# Designing a nanobody against a Phycisphaerales response regulator

The target is a two-component system response regulator from Phycisphaerales, or possibly one domain of it.

Target sequence: MSLKKILIADDEPNIRLLVQTTLEDADRQMIEACNGNEVLELARKHVPDLIILDWLMPGLHGIDVAARLRSERKTAHIPIIMLTCKSQPADMQQGREAGVSTYLVKPFSPMELLERVQEALSSSMDNNLLNQPST

Starting nanobody, numbered sequentially along the chain: QVQLVESGGGLVRPGGSLRLSCAASGSVSLILRMGWYRQAPGKQRELVARIFITGSTEYADSVKGRFTISRDNAKNAVYLQMNSLKPEDTAVYYCNAVMLDNVLYEYWGQGTQVTVSS

Modelled complex:
């Protein structure tokens, strides 16, 4: 049951529109943020099931936003997909330390986005329910 | 350049059935969703049904249980099976597709008339 809420945060309107349109589904609600402060505000308000978060945004960068979300009990559990232009091991380590769940390297295909989101939403459900191990 | 070509409209008695078809042709890119909208005289265009790349579907409340949307990805086509038609379903039905090719494009068909009358 339930309408899944997905928060997309990117300061570029075309990227937000692309992500929103690609992920649009009858059983999903898309929430938009244009900057890091909006992400924090909307995540606290809506407690979305998934946050898709751009690394470079005006104000708070995505890595700082992720760390803050992890530090707050209300939002600490929410899976985070980081959108990034960089895939170097040091960048990936920094993201893991801040609590990023997974990455999507730009430019990404719509199919890769769909798959990563499906995995993130399924893993969150499994962890919360503790029904059966799944891969 | 993409064209959406609708077919299957016509005149039908109340309680009857029609099947609308829409195929995308030309330089068709990844289709994120396809669907049907309708516009009756003097009214705004409204969503009837749409099907997303994920396979999920959405219907207007007024058609739930009577209309079924489906797709054929190999043909870049979407279909609307309309059963138990009512005079209130009389409208021009438009095919819509949202496609991705580096950027998003939205396409509309020219429309097909559906008339439900005794």
């Amino acid at each position: 049951m339930s309408l899944k809420k997905i928060l997309i945060a990117d300061d570029e309107p075309n990227i937000r529109l692309l992500v929103q349109t690609t992920l649009e589904d009858a059983d999903r609600q898309m929430i938009e943020a244009c900057n890091g402060n909006e992400v924090l505000e909307l995540a606290r308000k809506h407690v979305p099931d998934l946050i898709i978060l751009d690394w470079l945004m005006p104000g708070l960068h995505g890595i700082d936003v992720a760390a803050r979300l992890r530090s707050e009990r209300k939002t600490a559990h929410i899976p985070i997909i980081m959108l990034t232009c960089k895939s170097q091991p040091a960048d990936m380590q920094q993201g893991r330390e801040a609590g990023v769940s997974t990455y999507l390297v730009k430019p990404f295909s719509p199919m890769e986005l769909l798959e990563r989101v499906q995995e993130a939403l399924s893993s969150s459900m499994d962890n919360n329910l503790l029904n059966q191990p799944s891969t | 350049q993409v064209q959406l070509v609708e077919s299957g409209g016509g005149l039908v008695r109340p309680g009857g059935s029609l099947r609308l078809s829409c195929a995308a042709s030309g330089s068709v890119s990844l289709i994120l969703r396809m669907g049907w909208y309708r516009q009756a005289p003097g009214k705004q265009r409204e969503l009837v049904a749409r099907i997303f790349i994920t396979g999920s579907t959405e219907y207007a409340d007024s058609v739930k249980g009577r209309f079924t949307i489906s797709r054929d990805n190999a043909k870049n086509a979407v279909y609307l099976q309309m059963n138990s038609l009512k005079p209130e379903d009389t409208a021009v039905y438009y095919c819509n597709a949202v496609m991705l090719d580096n950027v998003l494009y939205e396409y509309w068909g020219q429309g097909t008339q559906v008339t439900v009358s005794s």

Every structure and every effect on binding described here comes from computation, not from measurement.

## Positions across the CDR loops

What happens when F52M replaces an aromatic ring in the binder's CDR2 with a flexible methionine?

Result: The mutation is expected to hurt, and the starting design stays. Neither version can be placed reliably on the target, so contacts cannot explain the difference.

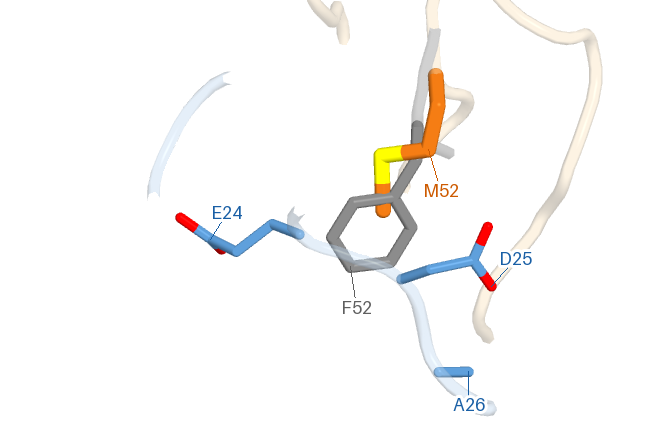
F52M near target E24, D25 and A26, with the old side chain in gray, the new one in orange and target residues in blue. Dashes in these pictures mark polar contacts in a single prediction; the text follows the consensus of the predictions, so the two can differ.

How does the starting design respond to M34W, which puts a bulky tryptophan in CDR1?

Result: It is predicted to bind better, and this variant becomes the best design so far. The nanobody now takes up a defined position, although its W34 makes no consistent contact with the target. The benefit may be indirect, perhaps through support for the loop.

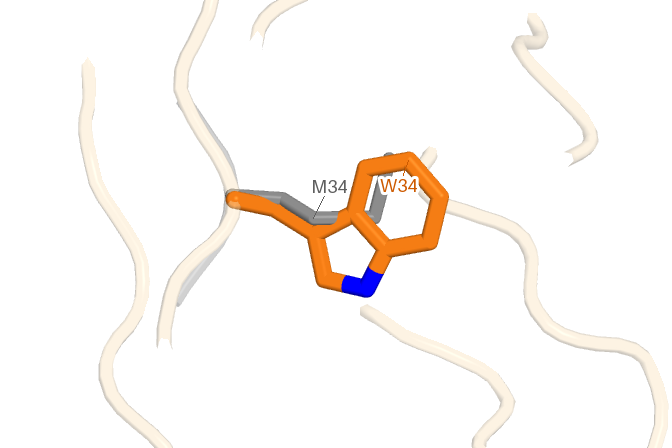
M34W, with no target residue close enough to be drawn.

With W34 in place, what does V98N in CDR3 do?

Result: It is predicted to be very harmful and is dropped. Binder V98 only grazes target T21, yet with asparagine the complex loses its defined arrangement. So light a contact does not explain so large an effect.

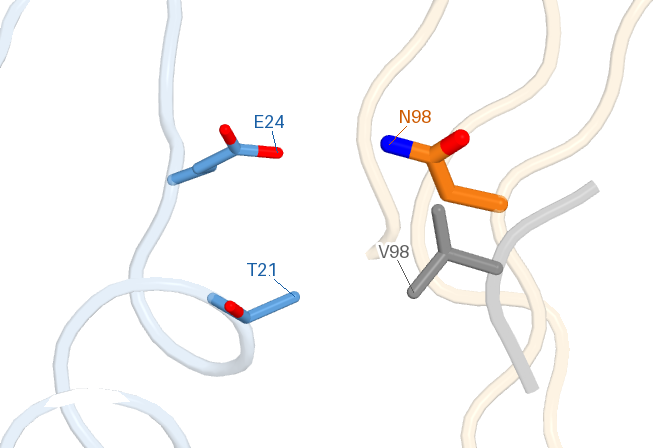
V98N beside target T21 and E24.

Does an aromatic ring at binder position 57, introduced by T57F, make a difference?

Result: The mutation is predicted to be harmless but no real help, so T57 stays. Threonine and phenylalanine both just brush target A26, and the ring finds nothing more to touch.

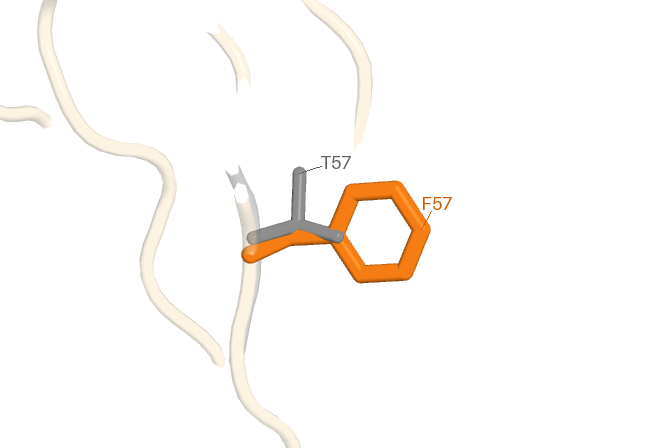
T57F, with no target residue near enough to appear.

## Facing target L114, P110 and the D25 loop

What follows when I53W swaps a branched hydrophobic side chain in CDR2 for a larger, flat one?

Result: The variant is expected to be a much weaker binder than the best design so far. Binder I53 rests against target L114, a natural pairing of aliphatic side chains, whereas the W53 variant has no reliable placement. The indole probably has the wrong size or shape for this spot.

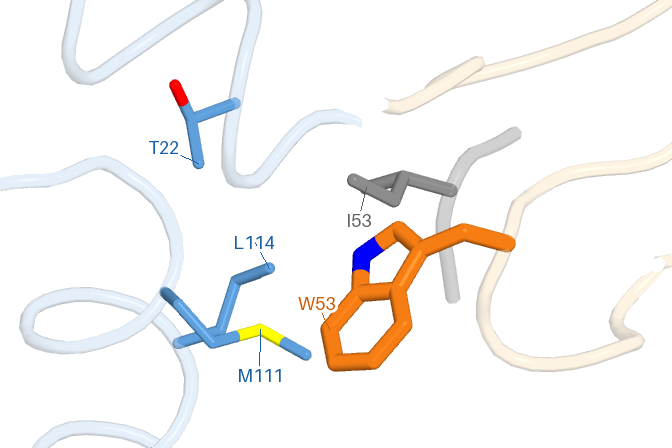
I53W among target T22, M111 and L114.

How does a negative charge in CDR1 fare, with L30D?

Result: It is expected to hurt badly and is not kept. Binder L30 lies against the nonpolar ring of target P110, and with aspartate the binding arrangement becomes uncertain. A carboxylate is costly to strip of water, and a proline ring probably offers little in return.

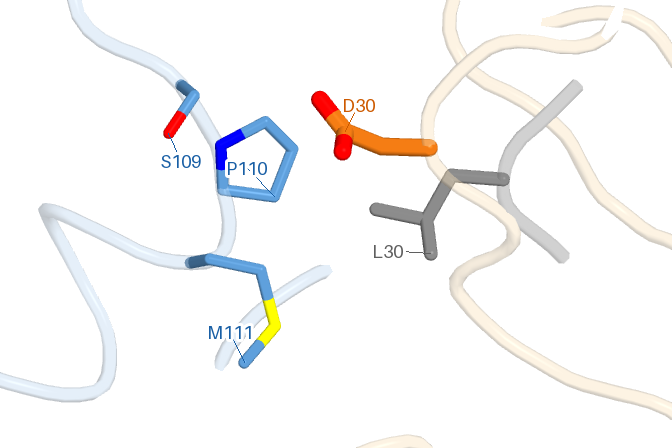
L30D beside target S109, P110 and M111.

What is the effect of S56V, which trades a CDR2 hydroxyl for a branched hydrocarbon?

Result: The design is predicted to bind far worse, so serine stays. Binder S56 hydrogen-bonds to target D25 and to the backbone of target A26. Valine's side chain cannot form such bonds, which may be why the variant finds no settled position.

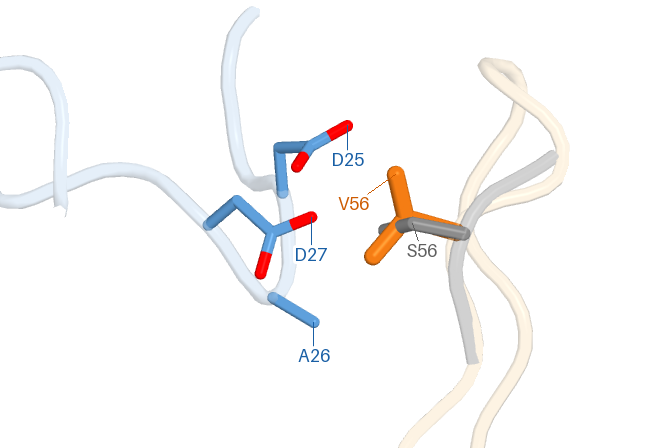
S56V laid onto the earlier design's pose, with target D25, A26 and D27.

Next door in the binder, what does T57W do?

Result: Predicted binding is about the same, and threonine is retained. Like threonine and phenylalanine, tryptophan only skims target A26. Binder position 57 seems to lie at the rim of the interface, where size matters little.

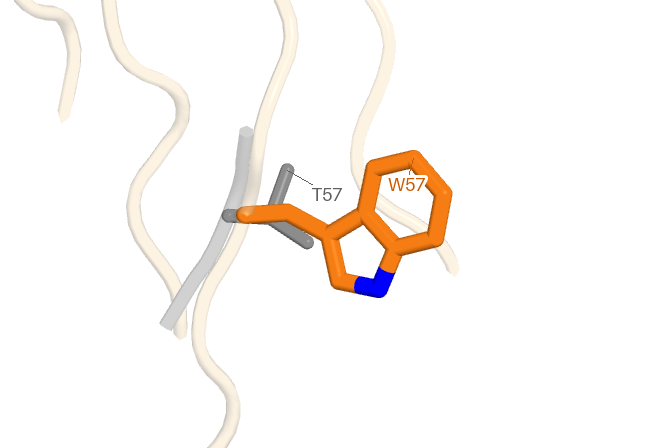
T57W, with no target residue within drawing range.

## Target E24 and the neighbouring helices

What happens when R33I makes a charged CDR1 residue hydrophobic?

Result: A much weaker binder is expected, and the mutation is discarded. Binder R33 forms a salt bridge with target E24. Isoleucine has no charge to offer the glutamate, a likely reason that the variant cannot be placed with confidence.

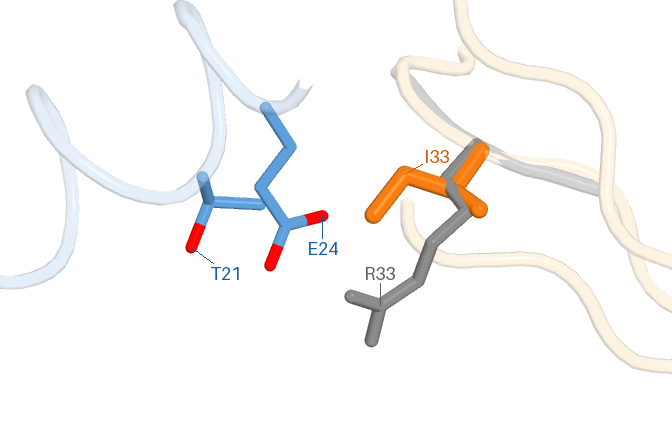
R33I laid onto the earlier design's pose, with target T21 and E24.

How does an aromatic ring compare with leucine in the mutation L30F?

Result: It is predicted to be harmful, so leucine remains. Binder F30 still sits against target P110, while binder L32 gains contact with that proline and binder S56 with target D25. These additions do not explain the decline, and they show that extra contacts need not mean a better design.

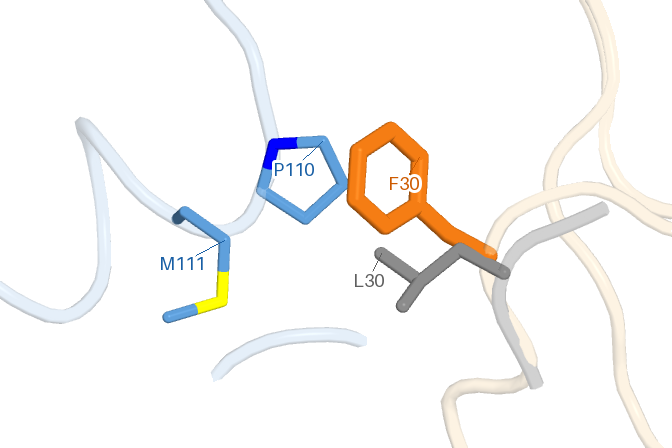
L30F beside target P110 and M111.

Further along CDR1, what comes of L32H?

Result: The variant is predicted to bind worse and is set aside. Binder L32 nestles against target T21 and T22, but with histidine no clear arrangement emerges. Leucine may suit the threonines' methyl groups better than a polar ring does.

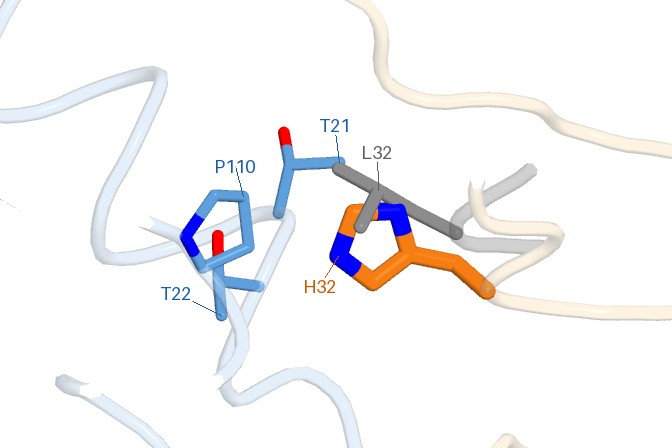
L32H near target T21, T22 and P110.

What if I53T makes that CDR2 position smaller and more polar?

Result: This is expected to hurt a great deal, and isoleucine stays. The packing of binder I53 against target L114 gives way to an uncertain complex. Since tryptophan also fares badly, the site appears to need both hydrophobic character and a particular size.

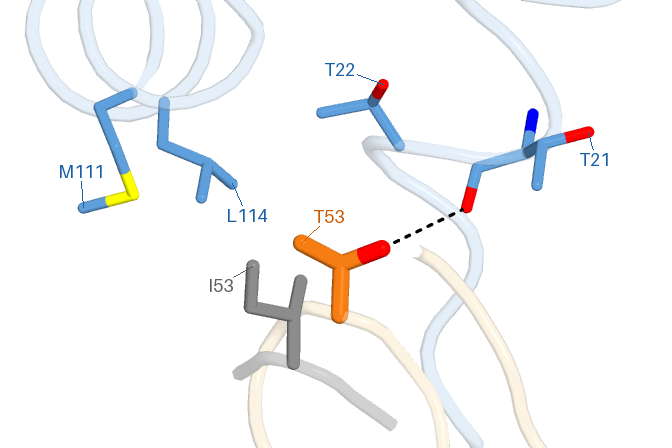
I53T among target T21, T22, M111 and L114.

How does the design respond when R33A trims the arginine to a methyl group?

Result: It is predicted to bind far worse, so the mutation is dropped. Alanine cannot form the salt bridge to target E24, and the nanobody loses its defined position. Because alanine is unlikely to clash, loss of the arginine is a simpler explanation than crowding for both this trial and R33I.

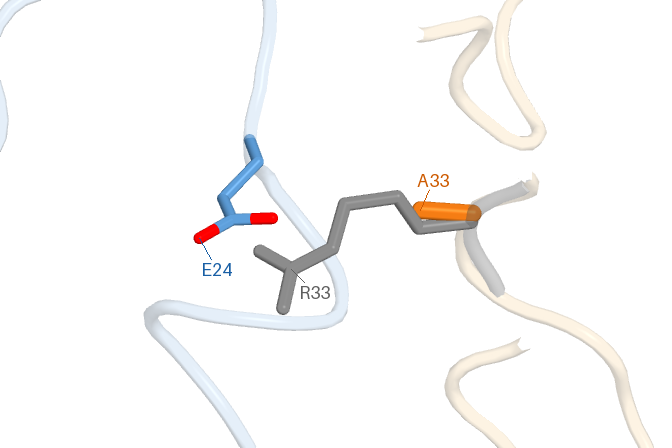
R33A laid onto the earlier design's pose, with target E24.

What does F52I do in the design that carries W34?

Result: It is predicted to be very harmful, and phenylalanine is kept. Binder F52 lies across target E24 and D25, while the isoleucine variant has no dependable placement. Together with F52M, this suggests that a broad, flat ring fits the target loop better than a nonaromatic side chain.

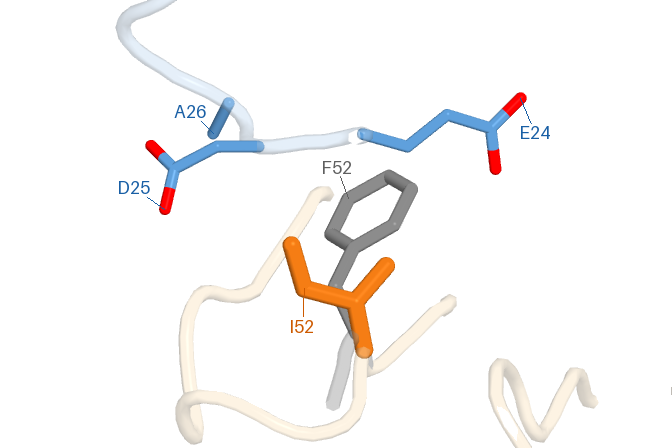
F52I laid onto the earlier design's pose, with target E24, D25 and A26.

## Around target T21 and M111

What happens when V98R puts a long, positively charged side chain in CDR3?

Result: The mutation is expected to help, and M34W+V98R becomes the best design so far. Where valine hardly reaches target T21, binder R98 packs against it and forms a salt bridge with target E24. Reach and charge, both lacking in asparagine, plausibly account for the gain.

Other contacts shift too. Binder R50 gains a salt bridge to target E24, binder T54 meets target D25, and binder V103 meets target P110. Meanwhile binder L30 loses its packing against target P110, as does binder L32 against target T21 and T22.

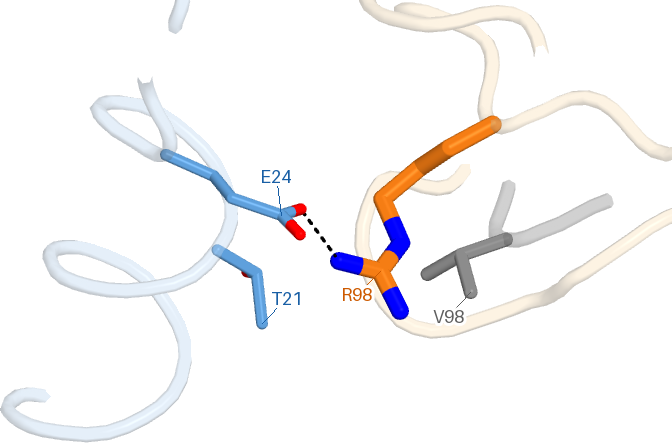
V98R beside target T21 and E24.

In this new background, how does L32T in CDR1 fare?

Result: The variant is expected to be a much weaker binder and is not kept. Binder L32 now only brushes target T22 and L114, whereas T32 packs against target T21. Binder L30, I53 and L100 gain contacts with target P110, L114 and L18, respectively. However, binder R50 loses its salt bridge to target E24, and binder V103 loses its packing on target P110. Given that histidine also does worse here, leucine may help hold the loops in a favorable arrangement.

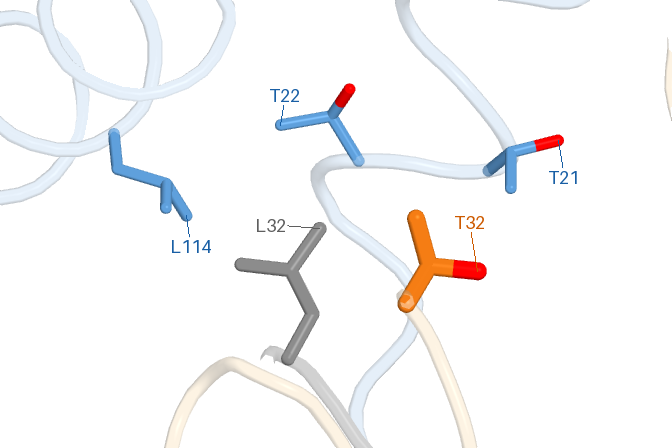
L32T near target T21, T22 and L114.

What does a histidine at binder position 30 do, in the mutation L30H?

Result: The design is predicted to bind better, making M34W+V98R+L30H the best design so far. Binder L30 only grazes target M111, but H30 rests against it. Binder L32 regains its packing on target T22, and binder I53 and L100 settle against target L114. A compact, largely neutral ring may fit well here, although aspartate and phenylalanine were tried before V98R and are not directly comparable.

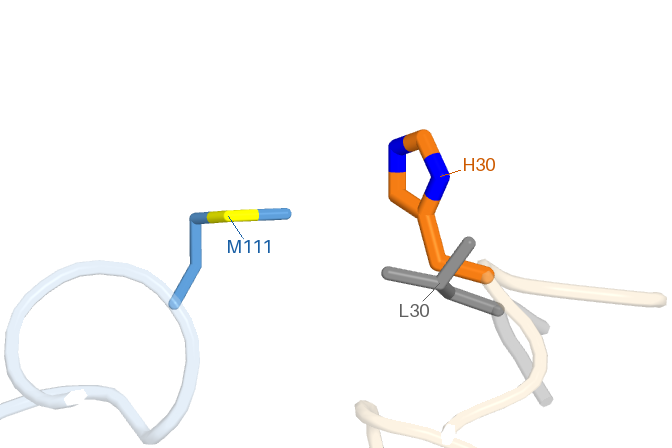
L30H beside target M111.

With binder R50 and R98 both present, what is the effect of R33N?

Result: It is expected to hurt severely, and arginine stays. Short, neutral asparagine cannot reproduce the salt bridge from binder R33 to target E24, and the complex is no longer well defined. The other arginines apparently cannot make up for the loss.

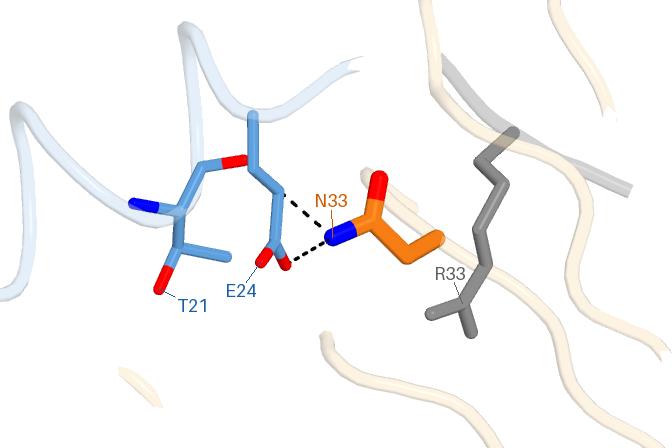
R33N near target T21 and E24.

## The whole interface

The best design overall is L30H+M34W+V98R. It is predicted to bind far better than the starting nanobody, and its interface is modelled with moderate confidence.

Final sequence: QVQLVESGGGLVRPGGSLRLSCAASGSVSHILRWGWYRQAPGKQRELVARIFITGSTEYADSVKGRFTISRDNAKNAVYLQMNSLKPEDTAVYYCNARMLDNVLYEYWGQGTQVTVSS

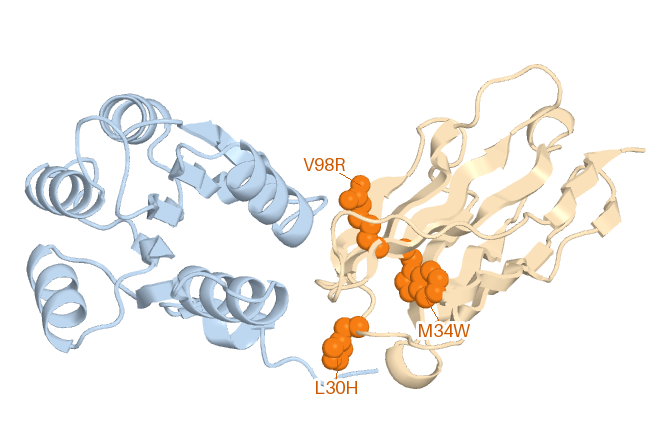
The final complex, with the target in pale blue, the binder in pale orange and the side chains that differ from the start as orange spheres.

The predictions favor a binder that meets the target's acidic loop with positive charge, hydroxyl groups and an aromatic ring. Binder R33 and R50 form salt bridges with target E24. Binder T54 and S56 hydrogen-bond to target D25, with S56 also reaching the backbone of target A26, and binder F52 covers target E24 through A26.

Against the target's helices, the predictions favor mostly medium-sized hydrophobic side chains: binder L32 on target T22 and binder I53 on target L114, joined by the ring of binder H30 on target M111. In CDR3, binder L100 covers target P110, M111 and L114, binder V103 touches target T21 and P110, and binder L104 touches target L17 and T21, though no trial tests these positions. Arginine is favored at binder position 98, where it still packs against target T21 in the final model but no longer shows its salt bridge. Tryptophan is favored at binder position 34, probably for indirect reasons.

The predictions argue against removing the binder's arginine at 33, its ring at 52 or its hydroxyl at 56. They also disfavor histidine or threonine at 32, tryptophan or threonine at 53, aspartate or phenylalanine at 30, and asparagine at 98. Aromatic bulk at binder position 57 is expected to make little difference.